The target is the DNA-binding cell septation regulator SpoVG from Eubacteriales: MQITRVKVRLIPDKPRLKGLSSITLDGDLTINDIKIIQSDGRFFAEFPKHQFAKKNHLEYIVPLNPKTRHMIEGAILQEYWRAITKERDAAIHAG

The starting binder is a nanobody, numbered sequentially along its chain: QVQLQESGGGLVQAGGSLRLSCAASGGTSSLNYMAWFRQAPGKAREFAAGIRLKDGSTDYEDSVKGRFTISRDNAKNTMYLQMNSLKPEDTAVYYCAAPRYGPGEYDNRPYMTIYWGKGTQVTVSS

Here is the predicted structure of the unmutated complex.
């Protein structure tokens, strides 16, 4: 399974919600509305959740193993950094 | 713990030049990119220039392109910003920044941290 596209939209003037992202997997499936949250000096990606239960963390889409979660969330966080800078994706560019 | 320390700020007349330095210490082997941000009075902190440490490729905000040059010395622990043809609009606190990604452990959620310097004041008088 490969990430074929990552997009980030920056959200100004919020203390925790810094952006919204989407990813496309294998060119076949897009997951939208993945949040970028700042908490305690760190940035995290957060998958969409149900809003009807105050204490549960039901994600609509759940990476089933740590490797998949790290790949997806890592790519989103790298794209967030690129969105707040002009760093280009080194993996795609030849010159 | 990565620590970033800026120096070289000061007061200069429009059209003048300054060179900023950012010394990095503590756990620097995991750094892959370093950047300068700036914050003008009453404005948000904004990207100015950045450098990828692996290949030396550079990126610039449009309003500084051609006037500012980011570089790194061969010792790989100090980054520079050469600022030429300075304008009053360049007046800001300049911050050195670097991202660090972690932890890569199976039991922990991935995160990014931005390390920031304390900032150095640049004032350009007309």
């Amino acid at each position: 399974m490969q990430i074929t596209r990552v997009k980030v939209r920056l959200i100004p003037d919020k203390p925790r919600l810094k952006g919204l992202s989407s990813i496309t997997l294998d060119g076949d499936l897009t997951i939208n509305d993945i949040k970028i949250i700042q908490s305690d000096g760190r940035f995290f990606a957060e998958f969409p959740k149900h809003q009807f239960a105050k204490k549960n963390h039901l994600e609509y889409i759940v990476p089933l193993n740590p490797k998949t979660r790290h790949m997806i969330e890592g790519a989103i966080l790298q794209e967030y950094w690129r969105a707040i800078t002009k760093e280009r994706d080194a993996a795609i560019h030849a010159g | 713990q990565v620590q970033l320390q800026e120096s070289g700020g000061g007061l200069v007349q429009a059209g003048g030049s300054l060179r900023l330095s950012c010394a990095a210490s503590g756990g620097t082997s995991s750094l892959n990119y370093m950047a300068w941000f700036r914050q003008a009075p009453g404005k948000a902190r904004e990207f100015a220039a950045g450098i990828r440490l692996k290949d030396g490729s550079t990126d610039y905000e449009d309003s500084v392109k051609g006037r500012f040059t980011i570089s790194r010395d061969n010792a790989k622990n100090t980054m520079y910003l050469q600022m030429n043809s300075l304008k009053p609009e360049d007046t800001a606190v300049y911050y050195c920044a670097a991202p660090r990604y972690g932890p890569g452990e199976y039991d922990n959620r991935p995160y990014m941290t931005i390390y920031w310097g304390k900032g150095t004041q640049v004032t350009v008088s007309s």

All structures and binding outcomes described here are computational predictions, and none has been measured.

## Design 1

Pro99Tyr, Pro110Ala and Ile114Phe, all in the binder's CDR3 loop, are predicted to impair binding greatly. Originally, Pro99 and Ile114 rest against target Trp81, Ile114 also meets target Phe43, and Pro110 lies against target His70 and Glu73. Two new aromatic rings may crowd Trp81, but the variant has no reliable modelled pose to confirm this. The starting nanobody remains the working design.

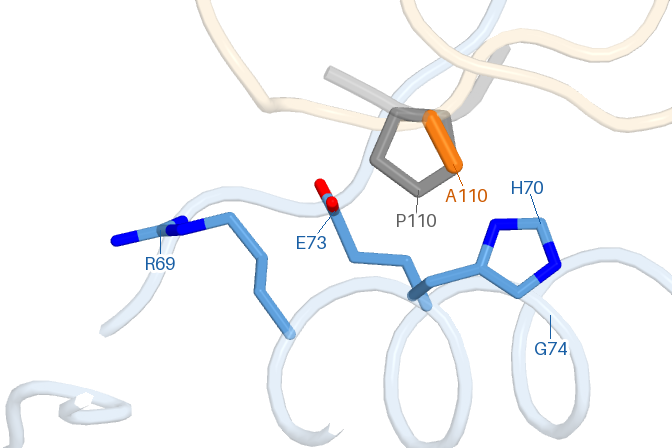
Pro110Ala near target Arg69, His70, Glu73 and Gly74, with the old side chain gray, the new one orange and target residues blue. Dashes in these pictures mark polar contacts in a single prediction; the description keeps to bonds found in a majority of the models.

## Design 2

With Gly104Leu, Arg109Pro and Pro110Glu, predicted binding is far weaker. Binder Gly104 has no stable contact, but Arg109 forms a salt bridge with target Glu73 and a hydrogen bond to the backbone of target Ala45. Proline's side chain can make neither, and Glu110 brings negative charge toward Glu73. Both explanations are tentative because the variant cannot be placed with confidence.

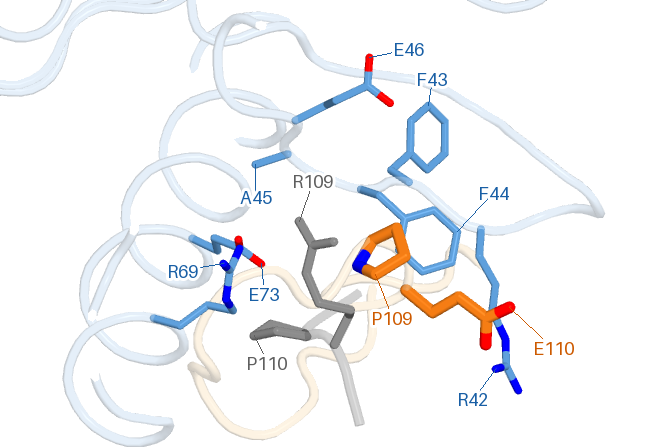
Pro110Glu and Arg109Pro, overlaid on the working design's pose near target Ala45, Arg69 and Glu73.

## Design 3

The design carrying Arg52Glu, Pro99Met and Met112Val is predicted to bind much worse. Its pose is uncertain, so the old contacts must guide us. Binder Met112 pairs its backbone with target Phe43 and nestles among Phe43, Leu77, Tyr80 and Trp81, a hydrophobic surface that shorter valine may fill poorly. In CDR2, Arg52Glu turns the salt-bridge partner of target Glu87 into a like charge.

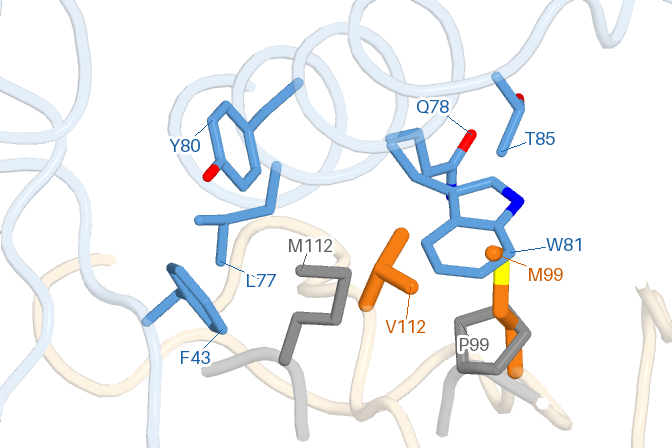
Met112Val and Pro99Met, overlaid on the working design's pose near target Phe43, Leu77, Tyr80 and Trp81.

## Design 4

Pro99Ile, Gly104Gln and Tyr106Val are predicted to impair binding severely. Of the original residues, only Pro99 consistently touches the target, at Trp81. Proline restricts a backbone and glycine frees it, so replacing both could reshape CDR3, but no dependable complex emerges to show the cause.

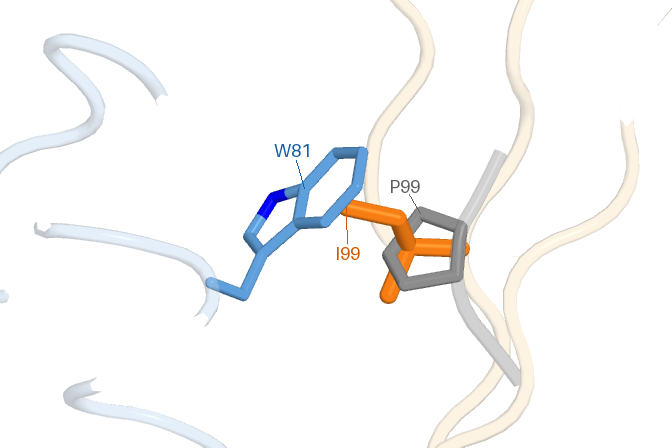
Pro99Ile, overlaid on the working design's pose beside target Trp81.

## Design 5

After Asp59Asn, Ala97Lys and Thr113Arg, predicted binding is much weaker. Neutral asparagine cannot keep binder Asp59's salt bridge to target Arg88. Ala97 only grazes target Trp81, and Thr113 grazes target Gly41 and Arg42, so both substitutions put long, positive side chains close to the target. Repulsion from Arg42 is plausible, though the pose is unresolved.

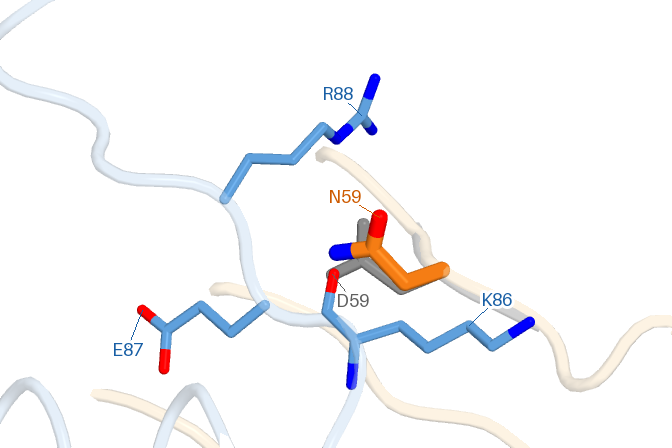
Asp59Asn, overlaid on the working design's pose near target Lys86, Glu87 and Arg88.

## Design 6

Combining Pro99Val, Tyr111Phe and Thr113Arg gives a design predicted to bind far worse. Binder Tyr111 lies against target Arg42 and Phe44, and phenylalanine keeps its ring while dropping the hydroxyl. The other substitutions again remove the proline beside target Trp81 and bring positive charge toward Arg42. Without a trustworthy pose, any of the three could be responsible.

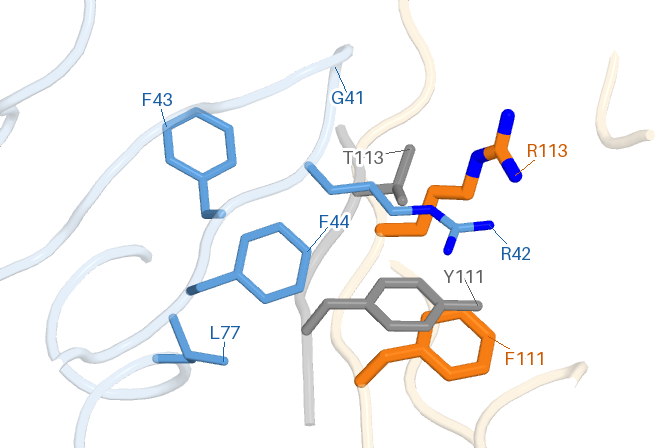
Tyr111Phe and Thr113Arg, overlaid on the working design's pose near target Gly41, Arg42 and Phe44.

## Design 7

Arg52His, Arg109Phe and Thr113Ser make predicted binding far weaker. The two binder arginines pair with target Glu87 and Glu73, respectively, and neither mostly neutral histidine nor phenylalanine offers the same charge and reach. Losing both may matter more than trimming Thr113, although the variant finds no convincing position on the target.

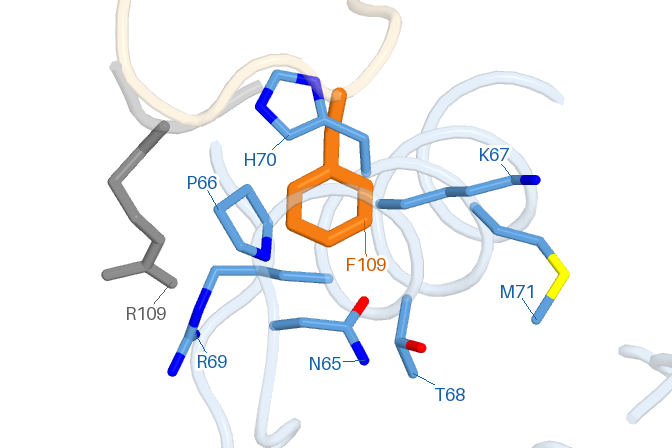
Arg109Phe, overlaid on the working design's pose near target residues Asn65 through Met71.

## Design 8

With Tyr101Thr, Arg109Tyr and Pro110Ser, the nanobody is predicted to bind much worse. Binder Tyr101 covers Leu77 and Gln78 on the target helix, and threonine is probably too small to do the same. Tyrosine is also unlikely to reproduce Arg109's polar contacts with target Ala45 and Glu73. The new contacts cannot be modelled reliably, and the effect of Ser110 cannot be separated out.

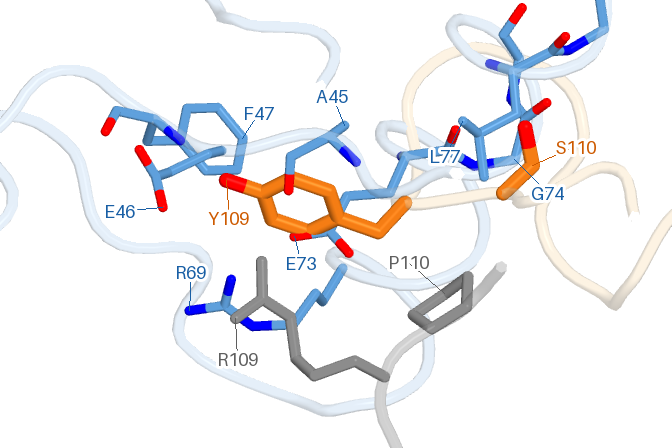
Arg109Tyr and Pro110Ser, overlaid on the working design's pose near target Ala45, Arg69 and Glu73.

## Design 9

Arg100Glu, Tyr101Phe and Pro103Ile are predicted to improve binding. Phe101 keeps the contacts with target Leu77 and Gln78 and also reaches Trp81. Ile103 leans on target His70, whereas the proline had no lasting contact. Neither residue at position 100 engages the target steadily. In CDR2, the hydrogen bond to target Arg88's backbone passes from Arg52 to Asp59, which also sits near the like charge of target Glu87.

Broader nonpolar coverage of the helix is a reasonable explanation, though no substitution is tested alone. All three are carried into the new working design.

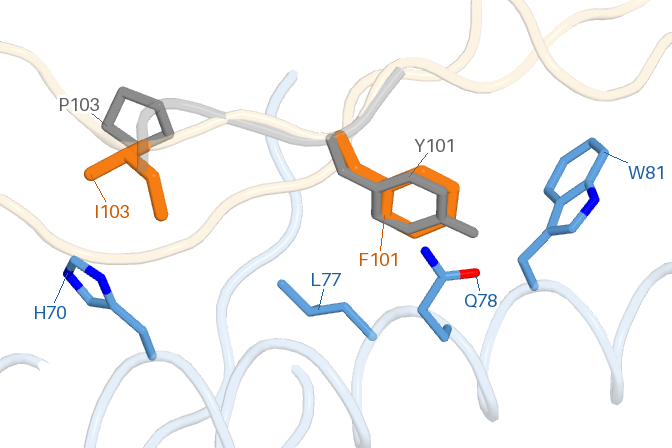
Tyr101Phe and Pro103Ile with target His70, Leu77, Gln78 and Trp81.

## Design 10

With Ile103Thr, Asn108Ile and Pro110Val, predicted binding is far weaker than for the new working design. Binder Asn108 hydrogen-bonds to target His70 through both backbone and side chain, while Ile108 merely brushes that region. Thr103 still meets His70, and Val110 adds contact with target Leu77, but binder Phe101 loses target Trp81. The losses may outweigh the gains, which include new backbone hydrogen bonds from binder Asp107 and Val110.

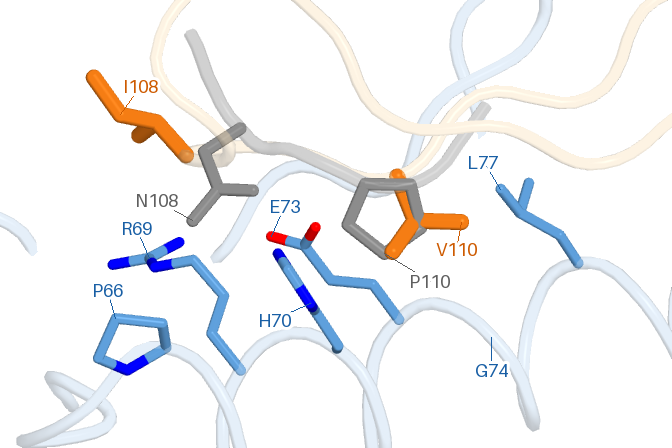
Pro110Val and Asn108Ile with target Arg69, His70, Glu73 and Leu77.

## Design 11

Asn108Ser, Tyr111Trp and Ile114Trp are predicted to impair binding sharply. Serine may be too short for Asn108's side-chain hydrogen bond to target His70. The bulky tryptophans must fit where Tyr111 meets target Arg42 and Phe44 and where Ile114 meets target Phe43 and Trp81. Crowding is a fair guess, but there is no secure pose to inspect.

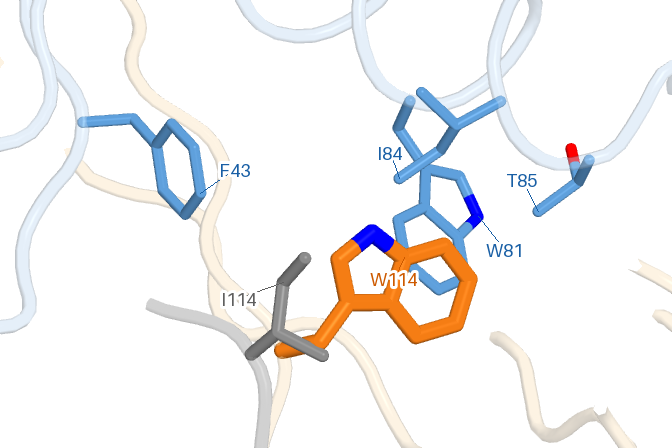
Ile114Trp, overlaid on the working design's pose near target Phe43, Trp81, Ile84 and Thr85.

## Design 12

The design with Arg109Tyr, Pro110Glu and Thr113Val is predicted to bind far worse. Tyr109 still touches target Arg69 but gives up the hydrogen bond to Ala45 and the salt bridge to Glu73. Glu110 gains hydrogen bonds to target His70 and, through its backbone, Glu73, while Val113 settles against target Arg42. Elsewhere, binder Phe101 loses target Trp81, and binder Asn108 loses its side-chain bond to His70. Removing a positive charge and adding a negative one beside Glu73 probably costs more than the new contacts return.

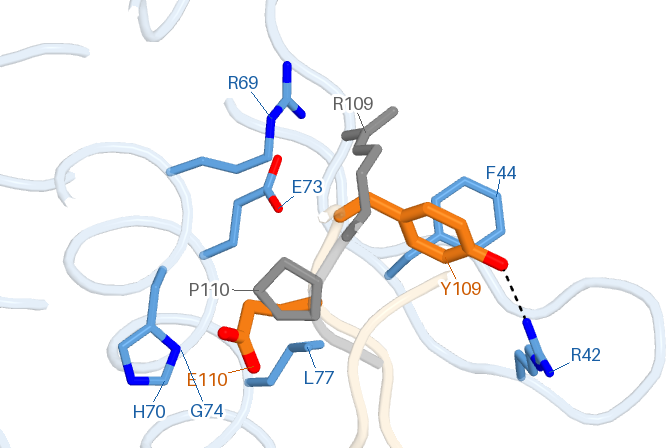
Pro110Glu and Arg109Tyr with target Arg69, His70, Glu73 and Gly74.

## Design 13

Arg52Lys, Phe101Tyr and Tyr111Pro leave predicted binding much weaker. Lysine keeps the charge that pairs with target Glu87, and Tyr101 restores the starting residue. Proline is the most drastic change, removing the ring that lies on target Arg42 and Phe44 and constraining the backbone just before binder Met112. It is a likely suspect, but the complex is too uncertain to tell.

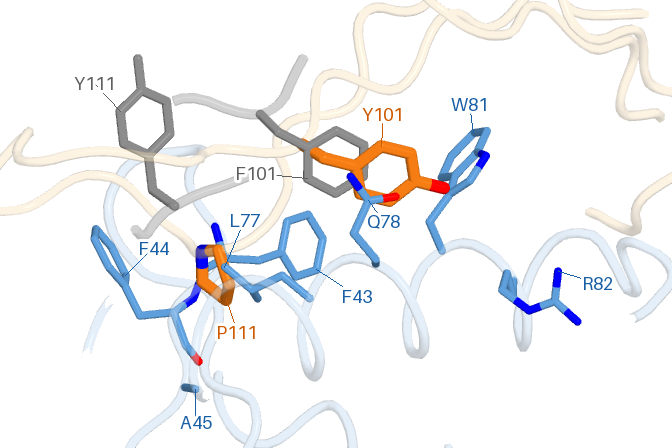
Phe101Tyr and Tyr111Pro, overlaid on the working design's pose near target Phe44, Leu77, Gln78 and Trp81.

## Design 14

With Phe101Tyr, Asn108Asp and Pro110Ser, predicted binding is essentially unchanged. Asp108 keeps the hydrogen bonds to target His70 and adds a salt bridge to Arg69, and Ser110 hydrogen-bonds to target Glu73. In exchange, Tyr101 does not reach target Trp81, and binder Arg109 loses its salt bridge to Glu73. Gains and losses appear to balance, suggesting that neither Pro110 nor that salt bridge is indispensable. These substitutions are not carried forward.

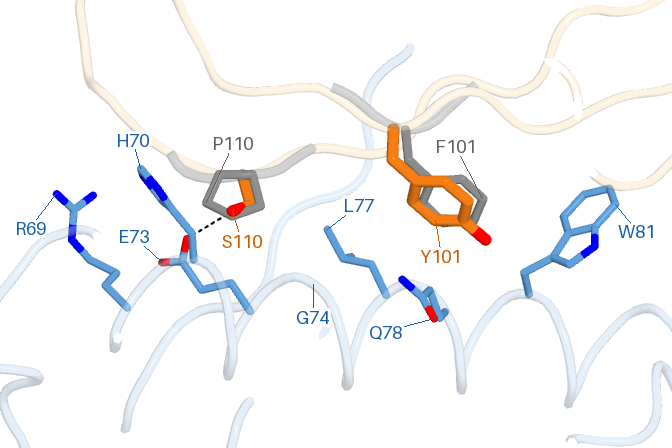
Pro110Ser and Phe101Tyr with target His70, Glu73, Leu77, Gln78 and Trp81.

## Design 15

Arg52Lys, Phe101His and Pro110Arg are predicted to impair binding greatly. Despite its charge, Lys52 does not keep the salt bridge to target Glu87, and binder Asp59 loses contacts with target Glu87 and Arg88. Smaller, more polar His101 retains target Leu77 but loses Gln78 and Trp81. Arg110 adds hydrogen bonds to target His70 and Glu73, apparently too little to offset the thinner interface elsewhere.

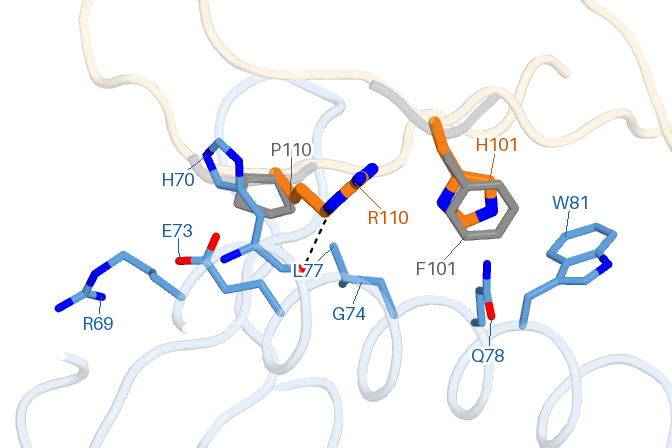
Pro110Arg and Phe101His with target His70, Glu73, Leu77, Gln78 and Trp81.

## Design 16

Given Asp55Leu, Pro99Asp and Ile114Leu, the nanobody is predicted to bind much worse. Binder Asp55 has no regular partner, but Pro99 and Ile114 both touch target Trp81. Aspartate would place a charge against that aromatic surface, and leucine changes the shape presented to it. Either could disturb the fit, though no reliable pose supports the inference.

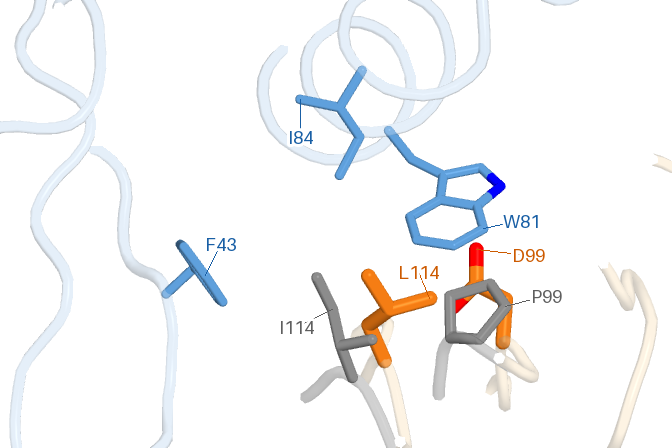
Ile114Leu and Pro99Asp, overlaid on the working design's pose near target Phe43, Trp81 and Ile84.

## Design 17

With Gly104Asp, Asp107Ser and Thr113Glu, predicted binding is stronger. All three positions previously made little or no contact. Now Asp104 and Glu113 both form salt bridges with target Arg42, and binder Tyr111 gains a hydrogen bond to it. Asp104 also rests on target Phe44, which Ser107 only skims. Surrounding Arg42 with complementary partners plausibly outweighs the loss of binder Asn108's side-chain bond to target His70, and it fits the poor predictions for both Thr113Arg designs. All three substitutions join the working design.

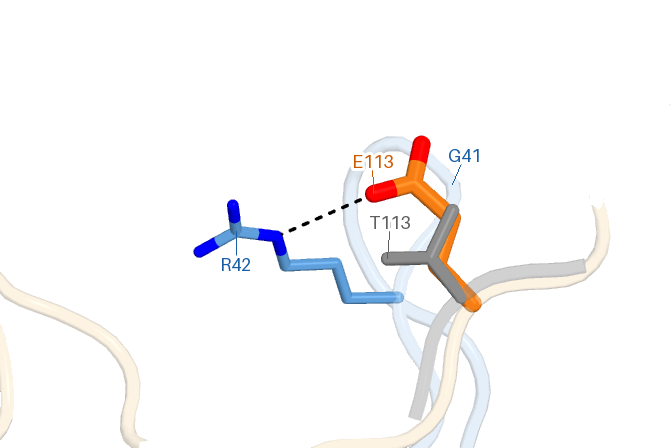
Thr113Glu with target Gly41 and Arg42.

## What the predictions favor

Design 17 is the best overall and is predicted to bind better than the starting nanobody, with a confidently modelled interface. It carries Arg100Glu, Tyr101Phe, Pro103Ile, Gly104Asp, Asp107Ser and Thr113Glu.

Its sequence is: QVQLQESGGGLVQAGGSLRLSCAASGGTSSLNYMAWFRQAPGKAREFAAGIRLKDGSTDYEDSVKGRFTISRDNAKNTMYLQMNSLKPEDTAVYYCAAPEFGIDEYSNRPYMEIYWGKGTQVTVSS

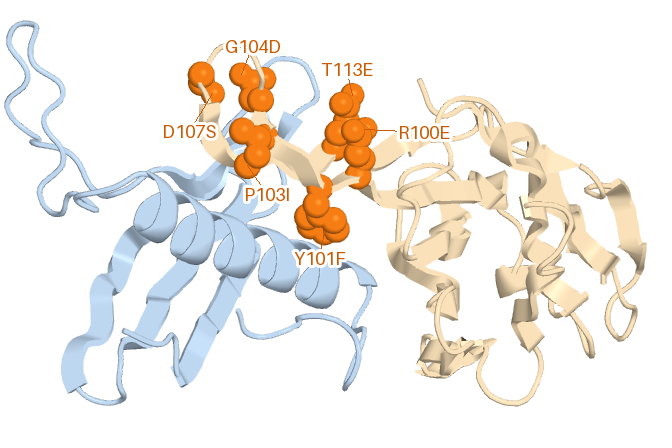
The whole final complex, with the target pale blue, the binder pale orange and side chains that differ from the start as orange spheres.

CDR3 carries most of the modelled interface. Around target Phe43, Leu77, Tyr80 and Trp81, the predictions favor the nonpolar binder residues Pro99, Phe101, Met112 and Ile114, with Met112 also pairing backbone to backbone with Phe43. Binder Tyr33, Phe37 and Phe47 extend this surface over target Thr85.

At target Arg42, they favor acidic partners, supplied by binder Asp104, Glu105 and Glu113, alongside the ring and hydroxyl of Tyr111. Around target Arg69, His70 and Glu73, they favor packing from Ile103, a hydrogen-bonding asparagine or aspartate at 108, arginine at 109 and proline at 110, where serine is tolerated in one combination.

The predictions argue against positive charge at binder position 113, aromatic bulk at 114, a small or markedly polar residue at 101, and replacing Arg52, Pro99, Arg109 or Tyr111. Because every design changes three residues together, these preferences are inferences from combinations, best supported where several substitutions at one position point the same way.